# Fitting a helical minibinder to a polyketide cyclase

A tryptophan on a loop is the most distinctive residue of this site on the target, a polyketide cyclase from Streptomyces sp. IMTB 2501. Nearby runs a helical stretch that mixes charged, hydrophobic and very small residues. The binder is a helical miniprotein of 68 residues.

Target sequence: MNQTTDEKKPLFQVRGELHIDATPMEIYSVISDLSRTSEWSRECKRIEWVSGEPATVGAVFRSENFRKDEVVAWAPVPRGTWMTRSEVVAADPGRTFAWQMYNSDGVREDSVWTYDITADGGGSTLVHRFRMNRPTKGILRIVSGLDEAERQSFYADWAVKLEGDILATLGRIKAVVEKK

Starting binder: MTNEQASRLVAVFLRWLRRLRRRHGGNTPEFVAEARAAFRAFMDNEDVVMTDAQKAEARRQFEEFLAE

In silico complex, binder last:
């Protein structure tokens, strides 16, 4: 077991949260059923489990995504259709579901998406967050020609944009979960 | 949304367009076409709920940006 004297601070992290009038397990069953992702993601068209038991740690899934040409590429993703691959790294029913992305070379990136769920009186708080410890290939393409001040401004701007996207996604998840 | 939230989002959007303009080498016809399409998508985005006054201000700032 390796011990470190430092906890590395992520290069970039963003989160959003929202109250949902449902139990933690009700929320978990929805957000961990990745085949339903297109109900709340504007860009994800389809998810396919590639290996491992669906929604368990170590399971790998592939996402088909689409972004219209007219949308500004505020994040390092291409317009049109693109495919991503990810591995589940946490699957704790009613509490946490998380996945880590692979790059286009099939190498695991240091980028993790997480859902956290906590009971909060009469319902639950759902957190959705993203952490990146090193720039992805897409981020490197964007920032490689920027000086330090411009890079800092880019990350600040991306955080504003991604926070908005996270909150909007959470709102759609709330609508799906609370539908009777 | 609040006027502060709307202003912040518009500022971020225009800063990203400014970076794109630099990659194109200026207000080329290709850049202007892309910028106008991106602005329409920004304004039509159901997740960005702005009042009519906020939309009018965003449009004014966008046209100012293109005129730079």
């Amino acid at each position: 077991m390796n011990q470190t004297t430092d906890e590395k601070k992520p290069l970039f992290q963003v989160r959003g949260e929202l109250h949902i009038d449902a139990t933690p397990m009700e929320i978990y069953s929805v957000i961990s059923d990745l085949s339903r992702t297109s109900e709340w993601s504007r860009e994800c068209k389809r998810i396919e489990w590639v290996s491992g038991e669906p929604a368990t740690v170590g399971a790998v899934f592939r996402s088909e995504n689409f972004r219209k040409d007219e949308v500004v590429a505020w994040a390092p993703v291409p317009r049109g259709t693109w495919m991503t691959r990810s591995e589940v790294v946490a699957a704790d029913p009613g509490r946490t579901f998380a996945w880590q992305m692979y790059n286009s070379d099939g190498v695991r990136e240091d980028s993790v998406w997480t859902y956290d769920i906590t009971a909060d009186g009469g319902g639950s708080t759902l957190v959705h967050r993203f952490r990146m410890n090193r720039p992805t290939k897409g981020i490197l393409r964007i920032v490689s020609g920027l000086d330090e001040a411009e890079r800092q401004s880019f990350y600040a701007d991306w955080a504003v944009k991604l926070e908005g996207d996270i909150l909007a996604t959470l709102g759609r998840i709330k609508a799906v979960v609370e539908k009777k | 949304m609040t006027n502060e939230q709307a202003s912040r989002l518009v500022a971020v959007f225009l800063r990203w367009l400014r970076r794109l303009r630099r990659r194109h080498g200026g207000n080329t016809p290709e850049f202007v076409a892309e910028a106008r399409a991106a602005f329409r998508a920004f304004m039509d985005n159901e997740d960005v709920v702005m009042t009519d006054a906020q939309k009018a201000e965003a449009r004014r700032q966008f046209e100012e940006f293109l005129a730079e």

All structures and effects described here come from a structure prediction model rather than from measurement, and real binding may differ.

At the start, the binder's first helix lies against target residues including Trp74, Asp157 and Val160. Its second helix meets the target's loop at Glu70 to Trp74 and forms salt bridges with target arginines. Each round applies one or two swaps to the parent, the best design so far, and is judged against it.

## Round 1: Phenylalanine in place of Gln5, tyrosine in place of Phe13

Both positions are on the binder's first helix. Gln5 makes no lasting contact, while Phe13 rests against target Val72 and Trp74. Together, the swaps are predicted to improve binding, and this design becomes the parent.

Phe5 lies over target Val160, Glu163 and Gly164, whereas Tyr13 only grazes target Val72. Binder Met1 and Leu9 also gain contacts with the target helix. Broader coverage of that helix may explain the gain, but neither swap can be credited alone.

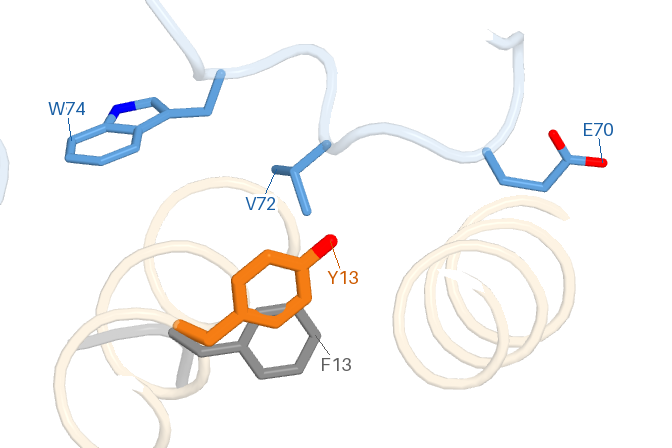
Tyrosine (orange) in place of Phe13 (gray), with target Glu70, Val72 and Trp74 in blue. Throughout, dashed lines are the polar contacts of just the one model drawn; the text counts only contacts that most of the models share.

## Round 2: Isoleucine in place of Phe5

The ring covering target Val160, Glu163 and Gly164 gives way to a branched aliphatic group. Predicted binding is essentially unchanged, and the parent stays.

Ile5 touches target Glu163 and Leu167, and binder Arg8 gains a salt bridge with that glutamate. The new contacts may roughly offset those lost.

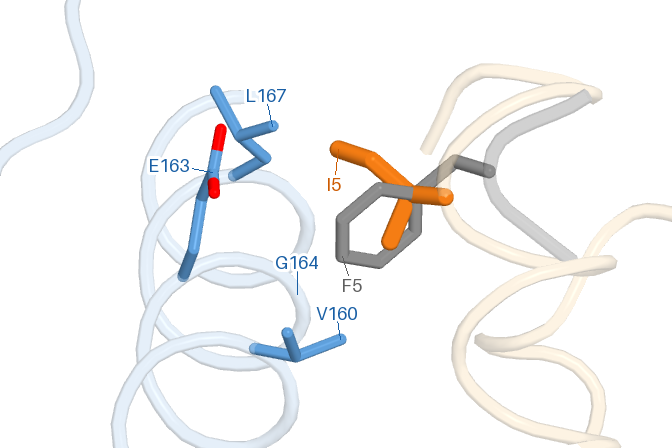
Isoleucine in place of Phe5, with target Val160, Glu163, Gly164 and Leu167.

## Round 3: Isoleucine in place of Met1

Met1, at the binder's amino terminus, touches target Gly164. The swap is computed to be unfavorable, so methionine remains.

Ile1 finds no stable partner, and a salt bridge between binder Glu34 and target Arg79 also disappears. Methionine's longer, flexible chain probably reaches a surface that isoleucine cannot.

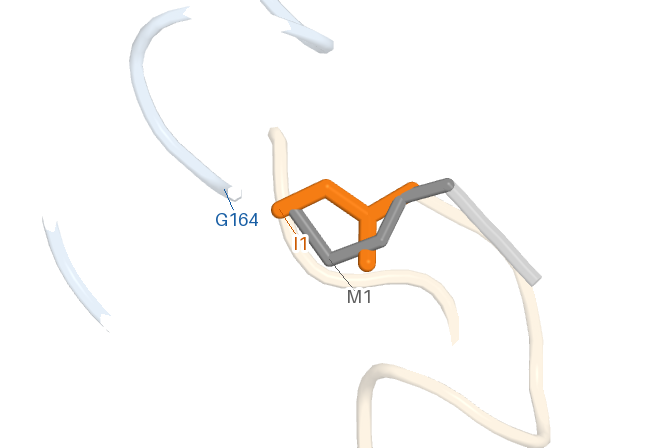
Isoleucine in place of Met1, with target Gly164.

## Round 4: Tyrosine in place of Leu17

Leu17, on the first helix, has only a glancing contact with target Val72. The tyrosine variant is inferior by the score and is set aside.

Tyr17 merely brushes target Ala73. This exchange of marginal contacts does not explain the decline.

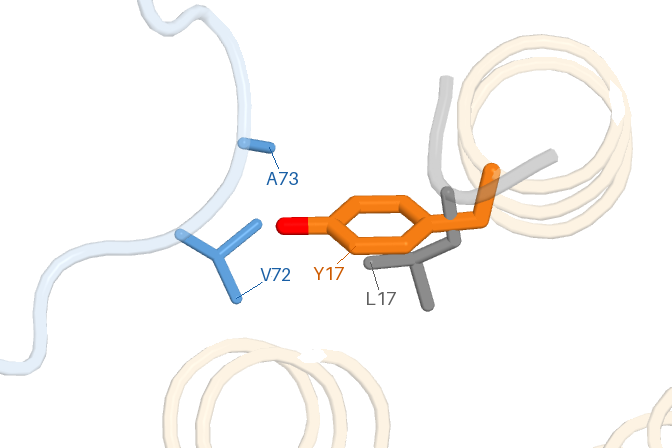
Tyrosine in place of Leu17, with target Val72 and Ala73.

## Round 5: Phenylalanine in place of Leu9

Leu9 extends from the first helix to lie against target Lys161. Phenylalanine here is predicted to impair binding severely, and the parent keeps leucine.

The model can no longer place the binder with confidence, so no new contacts can be read. One possibility is that a rigid ring is too bulky for the space between the helices.

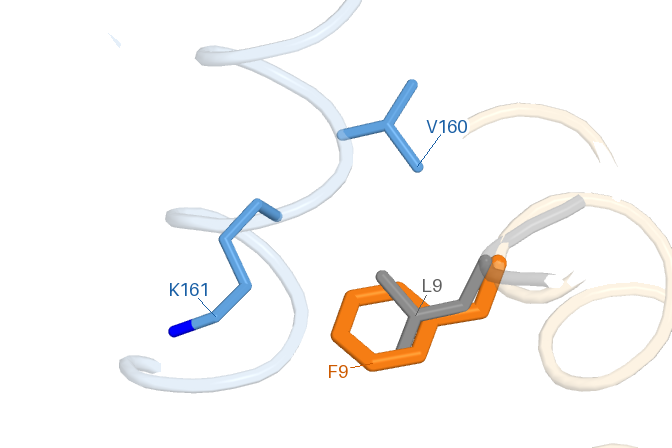
Phenylalanine in place of Leu9, with target Val160 and Lys161.

## Round 6: Phenylalanine in place of Trp16

Farther along the first helix, Trp16 contacts target Trp74, Asp157 and Lys161. The swap is predicted to strengthen binding and is carried forward.

Phe16 retains target Trp74 and Asp157, gives up Lys161, and adds Phe154 and Trp158. The smaller ring seems to fit more neatly among the target's aromatic residues, where the loop meets the helix.

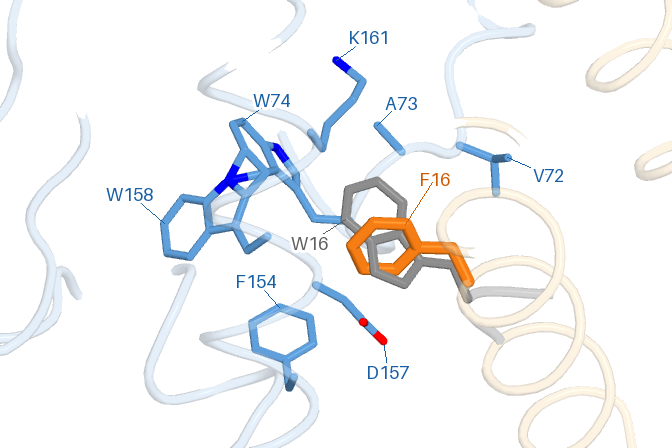
Phenylalanine in place of Trp16, with target residues including Trp74, Phe154, Asp157 and Trp158.

## Round 7: Histidine in place of Phe5, asparagine in place of Asp47

In this parent, Phe5 covers target Val160, Glu163, Gly164 and Leu167. Asp47, on the second helix, touches target Ala168 and forms salt bridges with target Arg42 and Arg172. By the model, the double variant is much less likely to bind, and it is dropped.

His5 keeps most of the old packing and hydrogen-bonds to the backbone of target Gly164. Asn47 hydrogen-bonds to target Arg172, but a neutral amide cannot maintain the salt bridges. Lost charge pairing is a plausible cause, although the cost of burying a polar histidine cannot be separated from it.

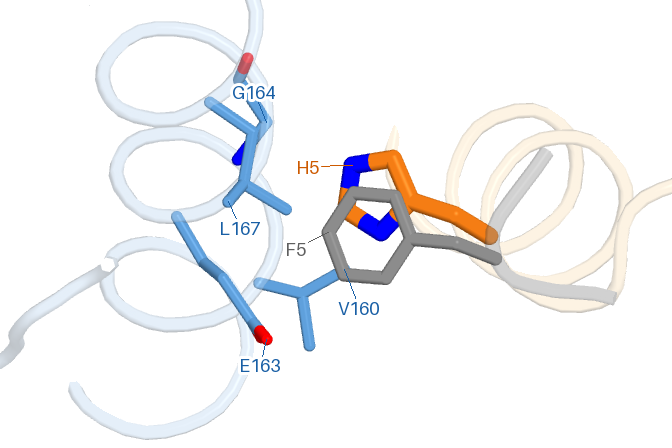
Histidine in place of Phe5, with target Val160, Glu163, Gly164 and Leu167.

## Round 8: Valine in place of Phe16, arginine in place of Glu34

Phe16 sits among target Trp74, Phe154, Asp157 and Trp158, while Glu34, on the second helix, skims target Val72. The pair of swaps is computed to be strongly unfavorable, and neither is kept.

Val16 reaches only target Trp74, and Arg34 makes no persistent contact. Valine is probably too short to fill the aromatic pocket, though the charge reversal at position 34 may contribute.

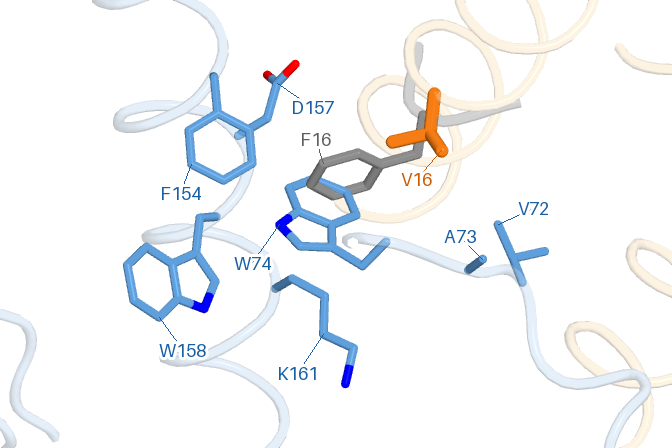
Valine in place of Phe16, with target residues including Trp74, Phe154, Asp157 and Trp158.

## Round 9: Tyrosine in place of Glu46

Near the end of the second helix, Glu46 has only slight contact with target Arg42. The tyrosine design is superior by the score and becomes the parent.

Tyr46 lies against target Gly164 and Ala168 and hydrogen-bonds to Asp165. The binder shifts, bringing its Leu9 to target Gly164, its Ala37 to target Glu70 and its Asp44 backbone to target Arg42, while its Arg19 loses polar contacts. Glycine and alanine leave room on a helix surface, so the likely benefit is a ring that covers this space while its hydroxyl finds a partner.

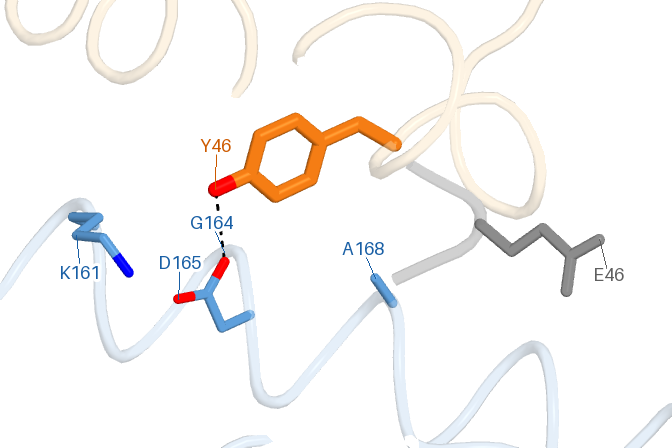
Tyrosine in place of Glu46, with the old binder overlaid on the new pose beside target Lys161, Gly164, Asp165 and Ala168.

## Round 10: Isoleucine in place of Val48

Val48, in the loop after the second helix, rests on target Ala168, Gly171 and Arg172. The swap is computed to be neutral, so valine stays.

Ile48 touches the same residues, while a few packing contacts elsewhere lapse. The extra carbon apparently finds little more surface to cover.

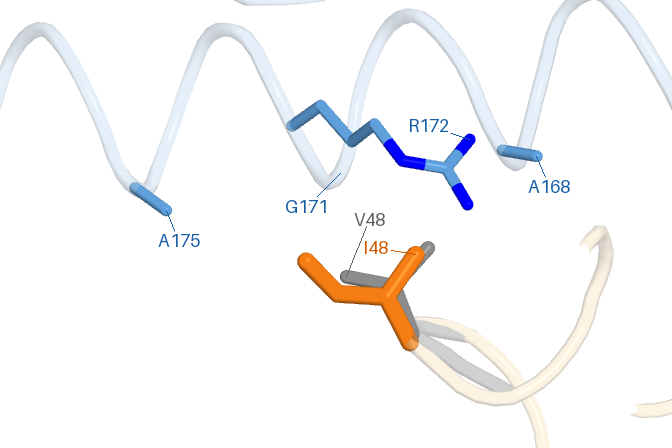
Isoleucine in place of Val48, with target Ala168, Gly171, Arg172 and Ala175.

## Round 11: Phenylalanine in place of Asn45

From the second helix, Asn45 hydrogen-bonds to target Asp165 and Arg172. By the model, the variant is about as likely to bind as the parent, which is retained.

Phe45 keeps a backbone hydrogen bond to target Arg172 and lies against Arg42, Asp165 and Ala168. Packing seems to compensate for the lost side-chain hydrogen bonds.

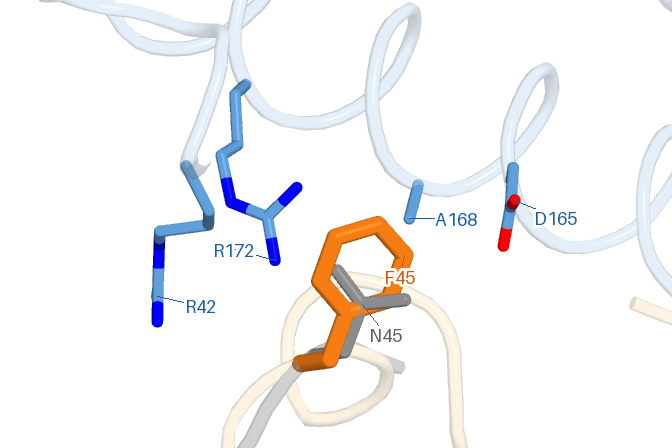
Phenylalanine in place of Asn45, with target Arg42, Asp165, Ala168 and Arg172.

## Round 12: Serine in place of Ala41

Ala41, on the second helix, scarcely reaches target Glu70. Serine leaves predicted binding about where it was and is not adopted.

Ser41 now settles against target Glu70, but binder Ala37 loses its contact there, which suggests an even trade.

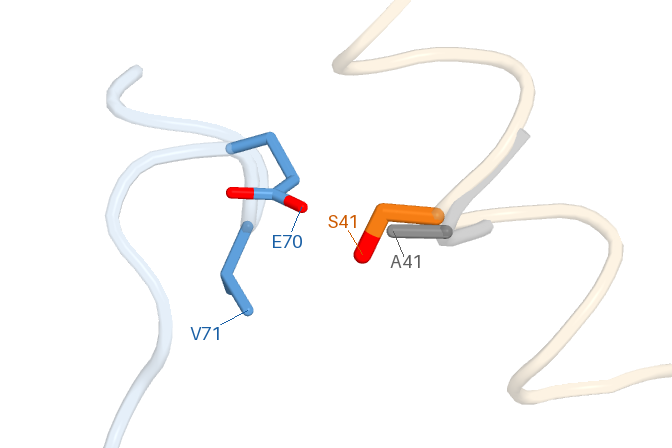
Serine in place of Ala41, with target Glu70 and Val71.

## Round 13: Valine in place of Arg23

Arg23, late in the first helix, hydrogen-bonds to the backbone of target Trp74. The two designs are comparable by the score, and the parent stands.

Val23 has no lasting contact with the target. The lost bond may be worth little because water can satisfy the same groups.

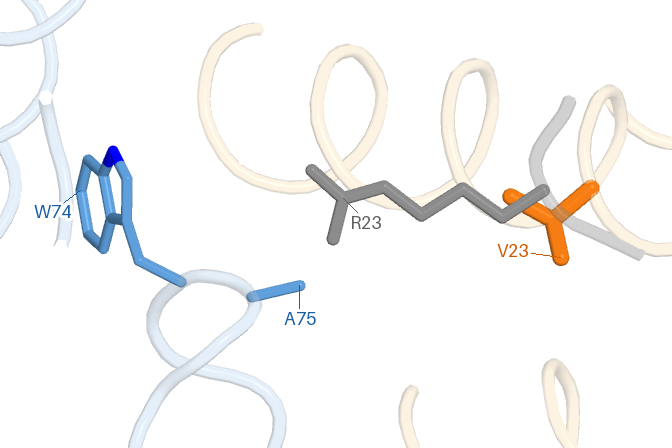
Valine in place of Arg23, with target Trp74 and Ala75.

## Round 14: Glutamine in place of Phe5

This swap restores the starting residue, removing the ring from target Val160, Glu163, Gly164 and Leu167. Little change in binding is predicted, and Phe5 stays in the parent.

Gln5 now hydrogen-bonds to target Glu163, perhaps making up for lost packing. The ring thus appears dispensable in this parent, a further reason not to assign it the gain of round 1.

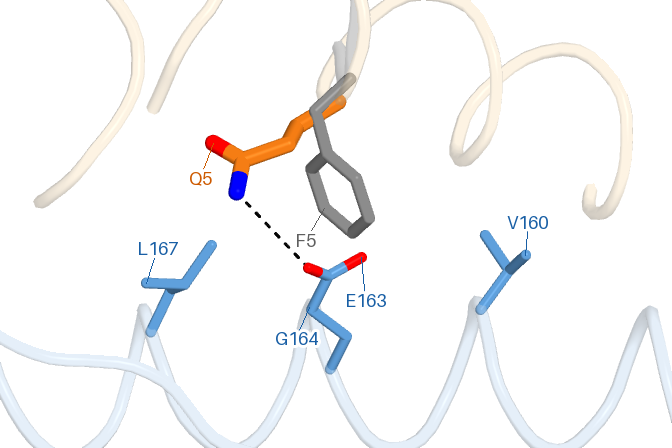
Glutamine in place of Phe5, with target Val160, Glu163, Gly164 and Leu167.

## Round 15: Aspartate in place of both Asn45 and Tyr46

Both binder residues hydrogen-bond to target Asp165. Asn45 also bonds to target Arg172, and Tyr46 covers target Gly164 and Ala168. The swaps are predicted to weaken binding greatly and are discarded.

The binder shifts, and its Asp45 and Asp47 form salt bridges with target Arg42. Asp46 holds no steady contact, and binder Leu9 leaves target Val160 and Gly164. Loss of the ring and repulsion from target Asp165 may both contribute, and the new salt bridges evidently do not compensate.

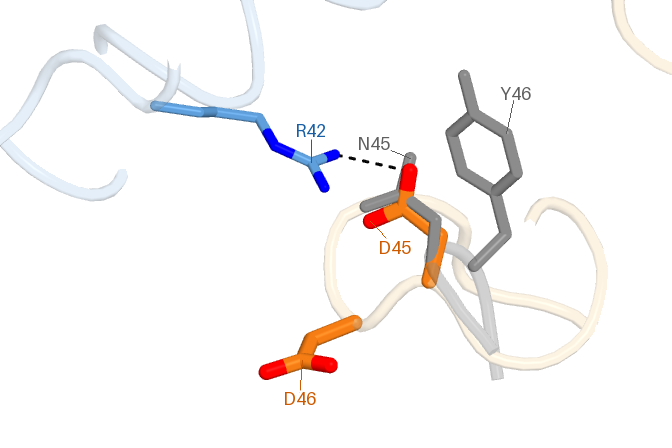
Aspartate in place of Asn45 and Tyr46, with the old binder overlaid on the new pose beside target Arg42.

## Round 16: Methionine in place of Asp44

Asp44, on the second helix, makes a backbone hydrogen bond to target Arg42. The computed effect is negligible, so the parent is unchanged.

Met44 makes the same bond, probably because a main-chain interaction depends little on the side chain.

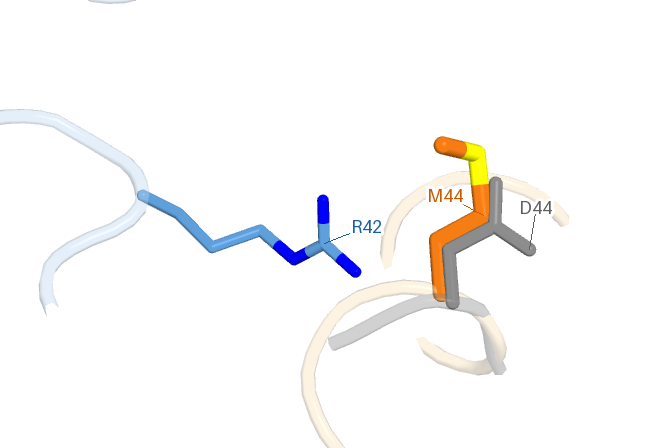
Methionine in place of Asp44, with target Arg42.

## Round 17: Proline in place of Asp52

Asp52 belongs to the binder's third helix and has no regular contact with the target. By the score, the variant is level with the parent and does not replace it.

Pro52 is likewise away from the interface. Proline often disrupts helices, but this position seems to accommodate it.

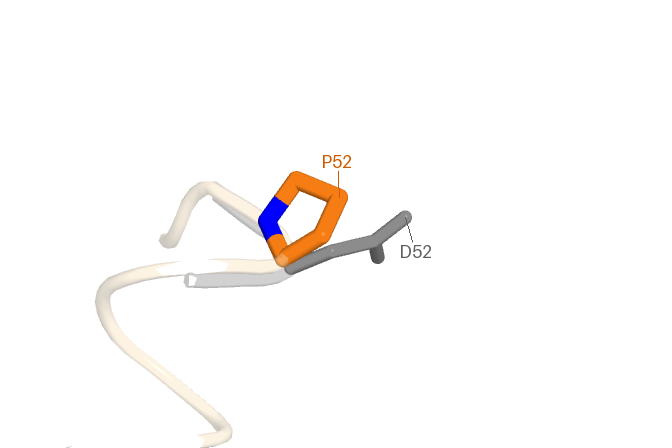
Proline in place of Asp52, with no target residue near enough to be drawn.

## The resulting design

The best design overall comes from round 9. It carries phenylalanine in place of Gln5, tyrosine in place of Phe13, phenylalanine in place of Trp16 and tyrosine in place of Glu46. By the model, it is far more likely to bind than the starting design, and its interface is predicted with confidence.

Final binder: MTNEFASRLVAVYLRFLRRLRRRHGGNTPEFVAEARAAFRAFMDNYDVVMTDAQKAEARRQFEEFLAE

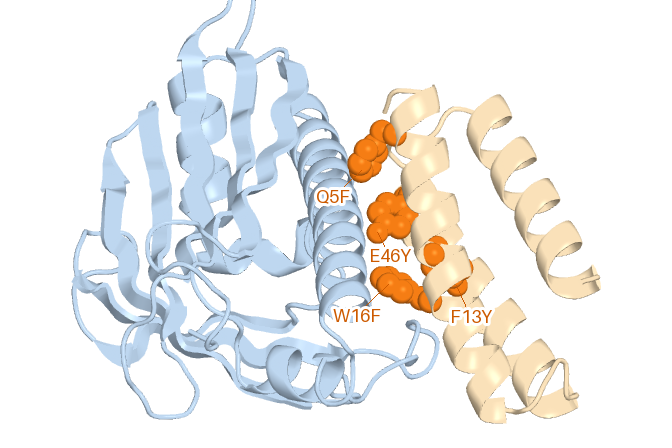
The final complex, with the target in pale blue, the binder in pale orange and side chains that differ from the start as orange spheres.

## What this target wants from a binder

The predictions favor aromatic side chains at binder positions 16 and 46. At 16, phenylalanine is preferred to tryptophan beside target Trp74 and Trp158. At 46, tyrosine covers target Gly164 and Ala168 while bonding to Asp165. Binder Met1, Leu9, Val12, Val48 and Val49 extend the hydrophobic contact along the target helix, and binder Arg15 pairs with target Asp157.

There is more latitude elsewhere. Position 5 accepts phenylalanine, isoleucine or glutamine in the parents tested, position 45 accepts asparagine or phenylalanine, and the swaps at 23, 41, 44, 48 and 52 make little predicted difference.

The predictions argue against isoleucine at 1, tyrosine at 17 and especially phenylalanine at 9. They also strongly disfavor three pairs whose members are not tested separately: histidine at 5 with asparagine at 47, valine at 16 with arginine at 34, and aspartates at both 45 and 46, the positions that face the target's acidic Asp165.